# Mutating an antibody Fv against a Micromonospora PH domain-containing protein

The target was a PH domain-containing protein from Micromonospora: MASTALTADHLHIRFTAGERMWIRREHLTVPLTAVRDATAVTEPLRLARGARSGLAVSGFVKIGTWGVLGGPRQLVSARAGQPGLHLTVDRAVTGYDEILLSDPTAPTVADAIRHATRSRP

The starting Fv, numbered sequentially along each chain, was: VH: EVQLVESGGGLVQPGGSLRLSCAASGFTFSDYDMNWVRQAPGKGLEWVSYISDDGGYIYYADSVKGRFTISRDNAKNSLYLQMNSLRAEDTAVYYCARFGGSDDGDSSDDDSYYWGQGTLVTVSS VL: DIVMTQSPLSLPVTPGEPASISCRSSQSLDVFDGLTFLDWYLQKPGQSPQLLIYLLSKRYSGVPDRFSGSGSGTDFTLKISRVEAEDVGVYYCMQLIPPITFGQGTRLEIK

The two are predicted to dock like this:
């Protein structure tokens, strides 16, 4: 699964070798000023919608970009049996409208991001 | 009591057309990706086509691209396969199948694999 | 497309003896964080296919523990520790990376 590291002003996302094959990047750095919302979800696979460029194995995994023919552009690395982090972000800054990541600690990470974004001018 | 019931099979001439239907019950059809798989008499299984739960992604085996069209109507809990320009090698039992689980994140849903009973398509002059 | 190759294609077995079926993929199925997208099916005579093993080694609900799946990368094995009369049929491996593909099948028969 992708890993996250939250600093005072950025969220750093690093992808595993298997994820990089489908996402086509090693990492993504998201300024907290570009984060509009952060929530934890129990069913992250359900939130990936529309046409994709990537992998989907029904009920198990989704990795890649969704919404490639219309709708919100979503960066997705999600798998069954894990809660997920759901971010709404600035597309001009990040290249995506939403980011969906399976993370067993998603509630804690989402709370930390929300706190850090509220504390910023 | 998940059920997948195929219909619309029959005898058709080469170059003809048929439309297969699959009626789904016992589950929330709109939550699941769906597949068609076929089996020629005395032969092995061959995957034919896939459609995502919302219909936003569709995939075909090379042997049927340009001739077959998969579709779904989530309001009617139905999956379809439009088969055009039929050939003798398309003769098979056609199965409607649900592989994998729902996108429900809290379930290792091993009861999500279901096959219908199949409907026979015979392409013969 | 990922080609799945099974061996043997025909497997006569004495009841009570073990059986082993091999499946090889043209590409690795181990591409995702400890997930291997390889399933095994049994098709008994006159029936629709039944799932036995999913995600390499997980037994489907109701499948006896005499069935086990193993392997890695491109090489996979289904083992039956003691074959019973009800195990007769054709066994297929299936890989789940789109487009989905099946092996040719292995016909298991009681001698």
């Amino acid at each position: 699964m992708a890993s996250t590291a939250l600093t005072a002003d950025h969220l750093h996302i690093r992808f595993t070798a298997g994820e990089r094959m489908w996402i086509r990047r090693e990492h993504l750095t998201v300024p907290l000023t570009a984060v509009r919302d952060a929530t934890a979800v129990t069913e992250p696979l359900r939130l990936a919608r529309g046409a994709r460029s990537g992998l989907a194995v029904s009920g198990f995994v989704k990795i890649g970009t969704w919404g490639v023919l219309g709708g919100p552009r979503q960066l997705v690395s999600a798998r069954a049996g894990q809660p997920g982090l759901h971010l709404t972000v600035d597309r001009a800054v990040t290249g995506y409208d939403e980011i969906l990541l399976s993370d067993p600690t998603a509630p804690t990470v989402a709370d930390a991001i929300r706190h850090a974004t509220r504390s910023r001018p | 009591e998940v059920q997948l019931v195929e219909s619309g099979g029959g005898l058709v001439q080469p170059g003809g057309s048929l439309r297969l239907s699959c009626a789904a019950s016992g589950f929330t059809f709109s939550d699941y990706d769906m597949n068609w798989v076929r089996q020629a008499p005395g032969k092995g299984l061959e995957w034919v086509s896939y459609i995502s739960d919302d219909g936003g992604y569709i995939y075909y085996a090379d042997s049927v691209k340009g001739r077959f069209t998969i579709s779904r109507d989530n309001a009617k809990n139905s999956l379809y396969l439009q088969m055009n320009s039929l050939r003798a090698e398309d003769t098979a039992v056609y199965y409607c199948a649900r592989f994998g689980g729902s996108d429900d994140g809290d379930s290792s849903d091993d009861d999500s694999y279901y096959w219908g009973q199949g409907t026979l398509v015979t392409v013969s002059s | 497309d990922i080609v799945m190759t099974q061996s043997p294609l025909s497997l006569p077995v004495t009841p009570g003896e073990p059986a082993s079926i091999s499946c090889r993929s043209s590409q690795s199925l181990d591409v995702f964080d400890g997930l291997t997208f390889l399933d095994w099916y049994l098709q008994k005579p006159g029936q629709s296919p039944q799932l036995l093993i999913y995600l390499l080694s997980k037994r489907y609900s109701g499948v006896p523990d005499r069935f086990s799946g193993s392997g890695s990368g491109t090489d996979f094995t289904l083992k039956i520790s003691r074959v019973e009369a009800e195990d007769v049929g054709v066994y297929y491996c299936m890989q789940l990376i789109p487009p989905i593909t099946f092996g040719q099948g292995t016909r298991l028969e009681i001698k």

All structures and outcomes here were computed predictions of the interface, and none was checked by experiment.

## Heavy-chain p.Asp54Glu / light-chain p.Leu55Gln

Combining heavy-chain p.Asp54Glu with light-chain p.Leu55Gln made the modelled interaction much weaker. In the starting sequence, Asp54 in CDR-H2 hydrogen-bonded to the backbone of target Gly50, and Leu55 in CDR-L2 lay against target Phe60. The mutant could not be placed reliably, and either the longer acid or the polar amide may have been responsible.

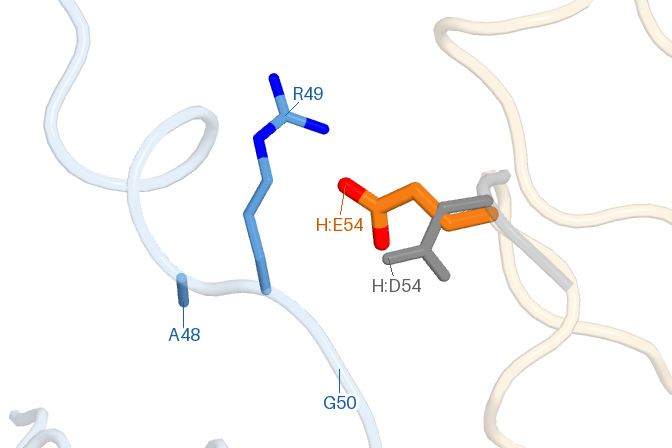
Heavy-chain p.Asp54Glu is overlaid on the parent pose, with the old side chain gray, the new one orange and target Ala48, Arg49 and Gly50 blue. Throughout, dashed lines are the polar contacts of just the one model drawn; only those that persist from model to model count as bonds in the text.

## Heavy-chain p.Asp54Gly

Predicted affinity fell with heavy-chain p.Asp54Gly, so the parent sequence stood. Glycine had no side chain to accept the hydrogen bond from target Gly50 and may also have loosened the loop, although no dependable binding pose was available to confirm this.

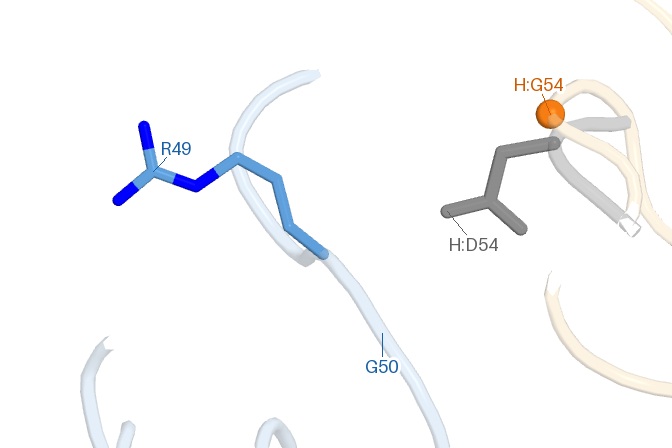
Heavy-chain p.Asp54Gly is shown beside target Arg49 and Gly50.

## Heavy-chain p.Gly56Leu / light-chain p.Asp33Phe

Heavy-chain p.Gly56Leu with light-chain p.Asp33Phe left predicted affinity about level, and neither was kept. Leu56 rested on target Ala51, which glycine had only grazed. In CDR-L1, Phe33 retained its backbone hydrogen bond to target Arg79 and spread across target Met1, Val61, Ile63 and Ser77 through Arg79. The extra contact brought no net benefit.

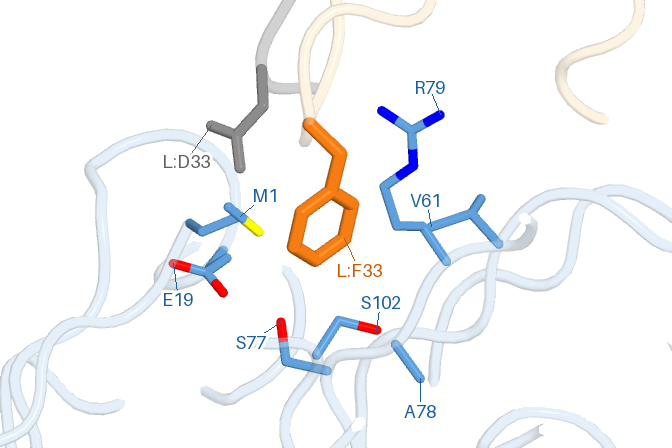
Light-chain p.Asp33Phe is shown among target residues including Met1, Val61, Ser77, Ala78 and Arg79.

## Light-chain p.Phe37Asp

Light-chain p.Phe37Asp was predicted to destabilize the complex severely and was discarded. This CDR-L1 ring had covered target Val57, Phe60 and Val61. No trustworthy pose emerged, plausibly because a small charged group could neither fill that hydrophobic patch nor cheaply shed its water there.

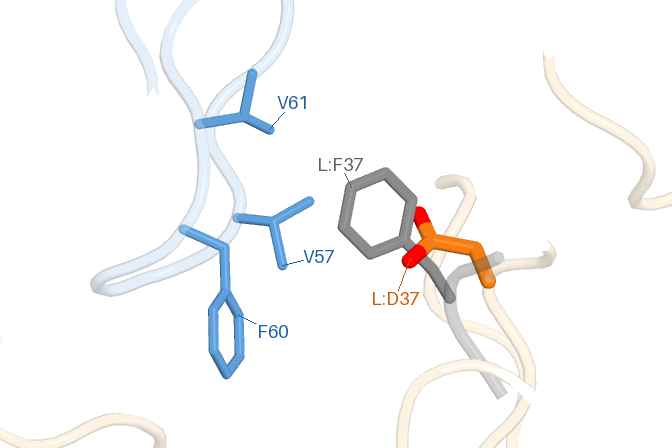
Light-chain p.Phe37Asp is overlaid on the parent pose near target Val57, Phe60 and Val61.

## Heavy-chain p.Tyr50Asp

The modelled interface improved with heavy-chain p.Tyr50Asp, and this mutant became the parent sequence. Tyr50 in CDR-H2 had only brushed target Arg52 and Ser58, and Asp50 made no persistent contact, so the effect seemed indirect. Heavy-chain Asp31 gained a salt bridge to target Arg46, while heavy-chain Asp103 lost its bridge to target Lys62. Removing the ring may have let the loops settle differently.

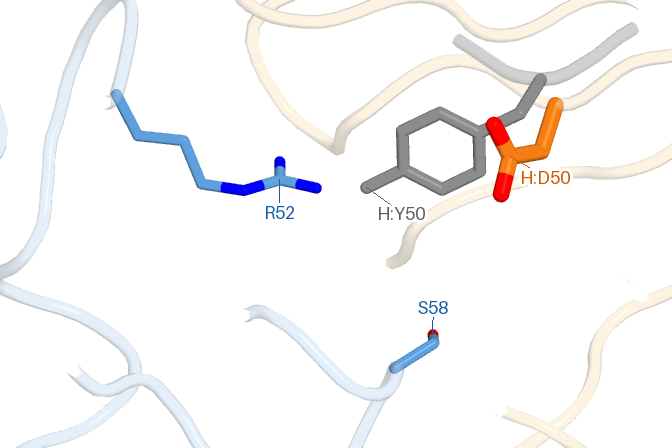
Heavy-chain p.Tyr50Asp is shown with target Arg52 and Ser58.

## Heavy-chain p.Gly100Arg/p.Asp103Leu

The heavy-chain p.Gly100Arg/p.Asp103Leu mutant was expected to be a far weaker binder and was dropped. In CDR-H3, Gly100 had skimmed target Ser58, Gly59 and Phe60, while Asp103 formed a salt bridge with target Arg46. Arginine may have crowded that target loop, but the pose was uncertain and the two effects could not be separated.

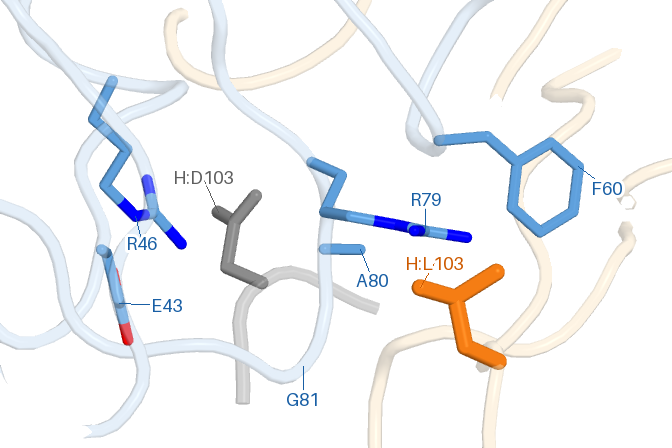
Heavy-chain p.Asp103Leu is overlaid on the parent pose, with target residues including Glu43, Arg46 and Phe60.

## Heavy-chain p.Tyr32Thr/p.Tyr57Gln

With heavy-chain p.Tyr32Thr/p.Tyr57Gln, the modelled interaction was essentially unchanged, and the parent sequence was retained. Thr32 in CDR-H1 gave up a marginal contact with target Arg46, and Gln57 in CDR-H2 leaned on target Arg52 as tyrosine had. Neither ring appeared essential.

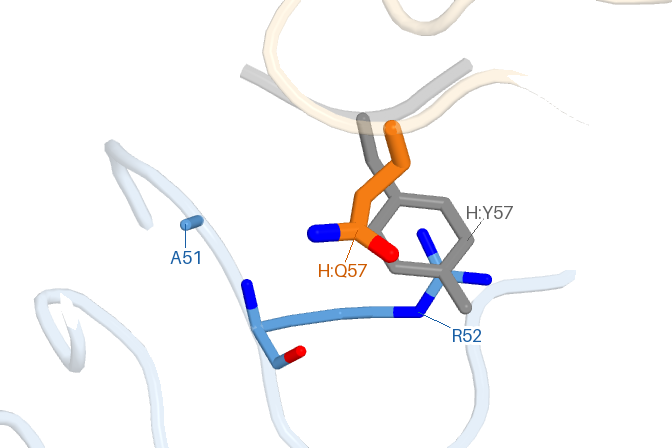
Heavy-chain p.Tyr57Gln is shown next to target Ala51 and Arg52.

## Heavy-chain p.Asp54His

Predicted affinity fell sharply with heavy-chain p.Asp54His, which was not carried forward. The mutant had no reliable pose. Every replacement at this position had now fared poorly, albeit glutamate only in a double mutant, suggesting that the backbone of target Gly50 suited a short carboxylate.

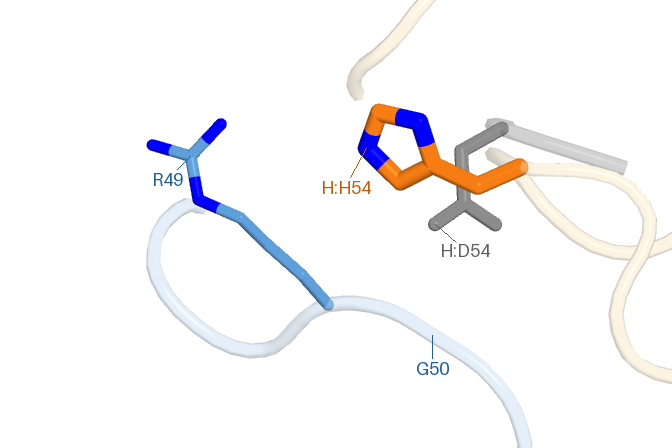
Heavy-chain p.Asp54His is shown near target Arg49 and Gly50.

## Heavy-chain p.Asp104Gln / light-chain p.Tyr54Asn

Heavy-chain p.Asp104Gln plus light-chain p.Tyr54Asn caused the modelled interface to deteriorate, and both were set aside. Asp104 in CDR-H3 had scarcely reached target Glu43, and glutamine found no lasting partner. The framework residue Tyr54 had pressed against target Phe60, which the smaller asparagine hardly met. Lost aromatic packing seemed the likelier cause, though it was not tested alone.

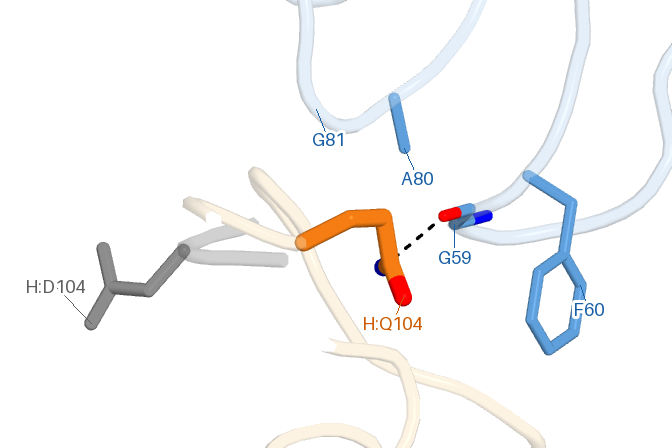
Heavy-chain p.Asp104Gln is shown with the parent laid onto the mutant's pose, near target Gly59, Phe60, Ala80 and Gly81.

## Light-chain p.Leu96Val

Light-chain p.Leu96Val greatly weakened the modelled interaction and was rejected. Leu96 in CDR-L3 had nestled against target Val57 and Phe60, whereas the mutant could not be positioned with confidence. Valine, equally nonpolar but shorter and branched nearer the backbone, probably failed to fill the same space.

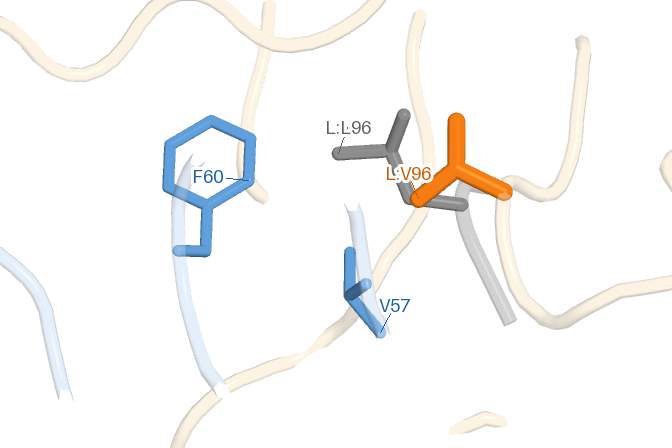
Light-chain p.Leu96Val is shown with target Val57 and Phe60.

## Light-chain p.Phe32Tyr/p.Leu35Trp

Light-chain p.Phe32Tyr/p.Leu35Trp was predicted to stabilize the complex, and both CDR-L1 mutations entered the parent sequence. Tyr32 kept the ring's contacts with target Val61, Ile63 and Arg79, though not Glu19. Trp35 reached target Phe60 as well as Arg79, which leucine had already contacted. The broad indole plausibly extended the hydrophobic cover, but this mutant could not apportion the credit.

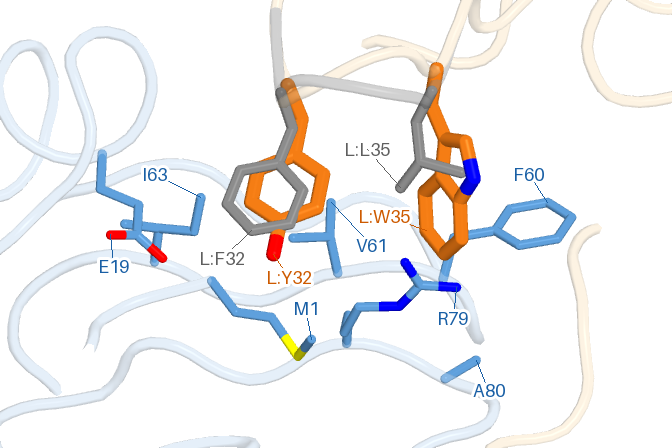
Light-chain p.Phe32Tyr/p.Leu35Trp is shown with target residues including Glu19, Phe60, Val61, Ile63 and Arg79.

## Heavy-chain p.Phe99Tyr

Heavy-chain p.Phe99Tyr was expected to give a weaker binder and was not adopted. Phe99 in CDR-H3 had made only glancing contact with target Ser58, and Tyr99 hydrogen-bonded to that residue through its own backbone. These contacts did not explain the decline.

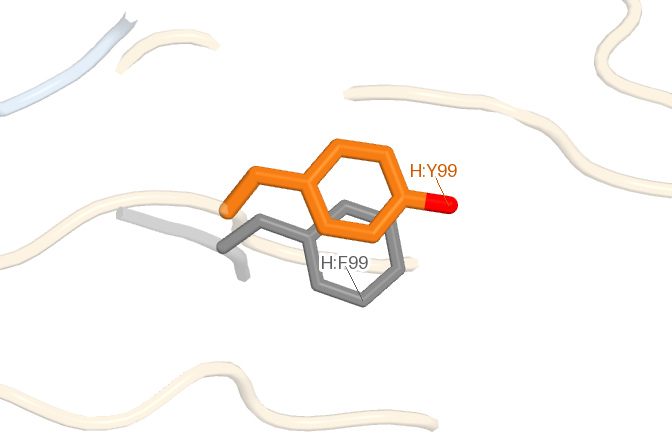
Heavy-chain p.Phe99Tyr is shown with no target residue near enough to draw.

## Heavy-chain p.Tyr57Asn/p.Asp103Tyr

Predicted affinity rose with heavy-chain p.Tyr57Asn/p.Asp103Tyr, giving a new parent sequence. Asn57 stayed against target Arg52 and added a hydrogen bond to its backbone. Tyr103 lay on target Glu43, Leu45 and Arg46 as aspartate had, but without placing a negative charge near Glu43. Heavy-chain Asp53 also gained a salt bridge to target Lys62. Either mutation, or both, could have helped.

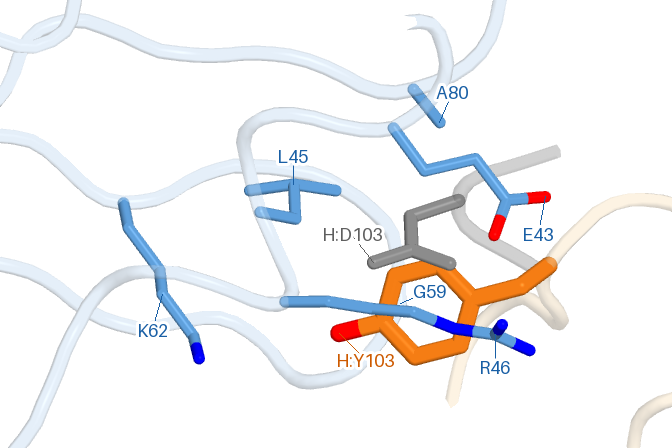
Heavy-chain p.Asp103Tyr is shown among target residues including Glu43, Leu45, Arg46 and Lys62.

## Heavy-chain p.Asp50Ile/p.Gly56Pro

Heavy-chain p.Asp50Ile/p.Gly56Pro strengthened the modelled interaction, and both mutations were kept. Pro56 settled onto target Gly50 and Ala51, which glycine had merely skirted, and neighboring heavy-chain Asn57 gained a hydrogen bond to the backbone of target Gly50. Proline may have stiffened the loop in a useful shape, though its effect was not isolated. Ile50, like aspartate, held no stable target contact, suggesting that the earlier gain there had not required a charge.

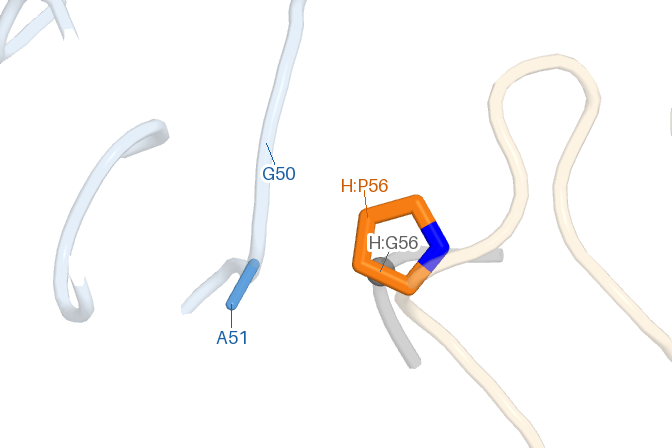
Heavy-chain p.Gly56Pro is shown beside target Gly50 and Ala51.

## Light-chain p.Tyr32Phe

The reversion light-chain p.Tyr32Phe was predicted to destabilize the complex, so tyrosine stayed. Phenylalanine preserved the contacts with target Glu19, Val61, Ile63 and Arg79 and even added Met1. However, light-chain Val31 lost its backbone hydrogen bond to target Trp22, and heavy-chain Asp31 no longer rested on target Arg46. The hydroxyl therefore seemed to matter, perhaps by positioning CDR-L1.

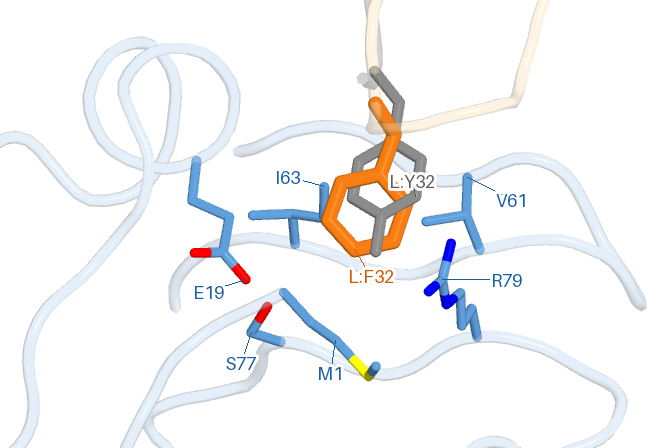
Light-chain p.Tyr32Phe is shown with target Met1, Glu19, Val61, Ile63, Ser77 and Arg79.

## Heavy-chain p.Gly101Thr

The modelled interface deteriorated with heavy-chain p.Gly101Thr, leaving the parent sequence in place. Gly101 in CDR-H3 had shared a backbone-to-backbone hydrogen bond with target Ser58. Threonine instead bonded to the backbone of target Gly59 and touched target Phe60, while light-chain Val31 lost its packing against target Trp22. A side chain here probably obstructed the close approach of the backbones.

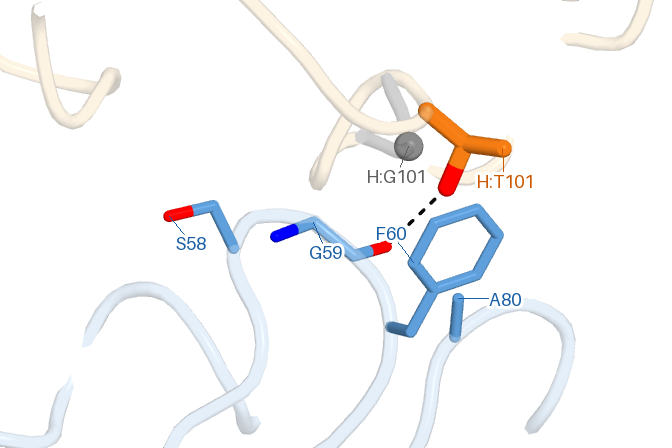
Heavy-chain p.Gly101Thr is shown near target Ser58, Gly59, Phe60 and Ala80.

## The resulting design

The best design carried heavy-chain p.Tyr50Ile/p.Gly56Pro/p.Tyr57Asn/p.Asp103Tyr and light-chain p.Phe32Tyr/p.Leu35Trp. Its interface was confidently modelled, and it was expected to be a far stronger binder than the starting Fv.

Its sequence was: VH: EVQLVESGGGLVQPGGSLRLSCAASGFTFSDYDMNWVRQAPGKGLEWVSIISDDGPNIYYADSVKGRFTISRDNAKNSLYLQMNSLRAEDTAVYYCARFGGSYDGDSSDDDSYYWGQGTLVTVSS VL: DIVMTQSPLSLPVTPGEPASISCRSSQSLDVYDGWTFLDWYLQKPGQSPQLLIYLLSKRYSGVPDRFSGSGSGTDFTLKISRVEAEDVGVYYCMQLIPPITFGQGTRLEIK

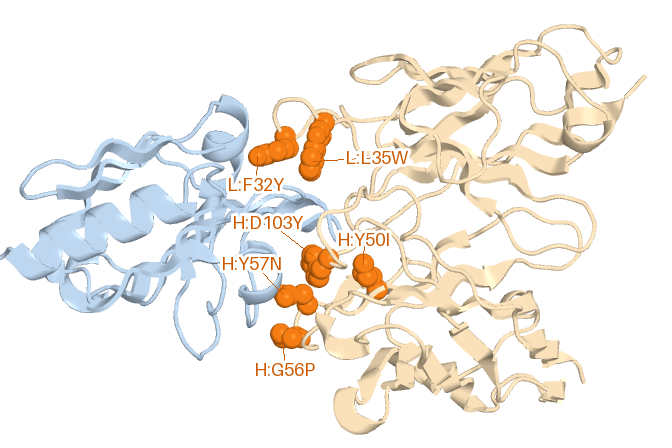
The whole final complex is shown with the target pale blue, the binder pale orange and the side chains that differ from the start as orange spheres.

## What this target wants from a binder

The predictions favored well-fitted hydrophobic and aromatic side chains around target Val57, Phe60 and Val61. Light-chain Phe37 and Leu96 had the clearest support, while the evidence for light-chain Trp35, Tyr54 and Leu55 came from double mutants. Beside target Ile63 and Arg79, light-chain position 32 did better with tyrosine than phenylalanine.

On the heavy chain, the models favored compact residues against exposed target backbone: Asp54 at target Gly50 and Gly101 at target Ser58. Heavy-chain Pro56 and Asn57 fitted along target Gly50 to Arg52, and heavy-chain Tyr103 covered target Leu45 and Arg46, though each arrived with another mutation. Acidic side chains met the basic residues, with heavy-chain Asp31 pairing with target Arg46 and heavy-chain Asp53 with target Arg49 and Lys62.

The predictions argued against shortening the light chain's hydrophobic contacts or making them polar, replacing heavy-chain Asp54, and adding bulk at heavy-chain positions 99 to 101. Extra contacts alone did not ensure higher predicted affinity, and even conservative substitutions could lower it.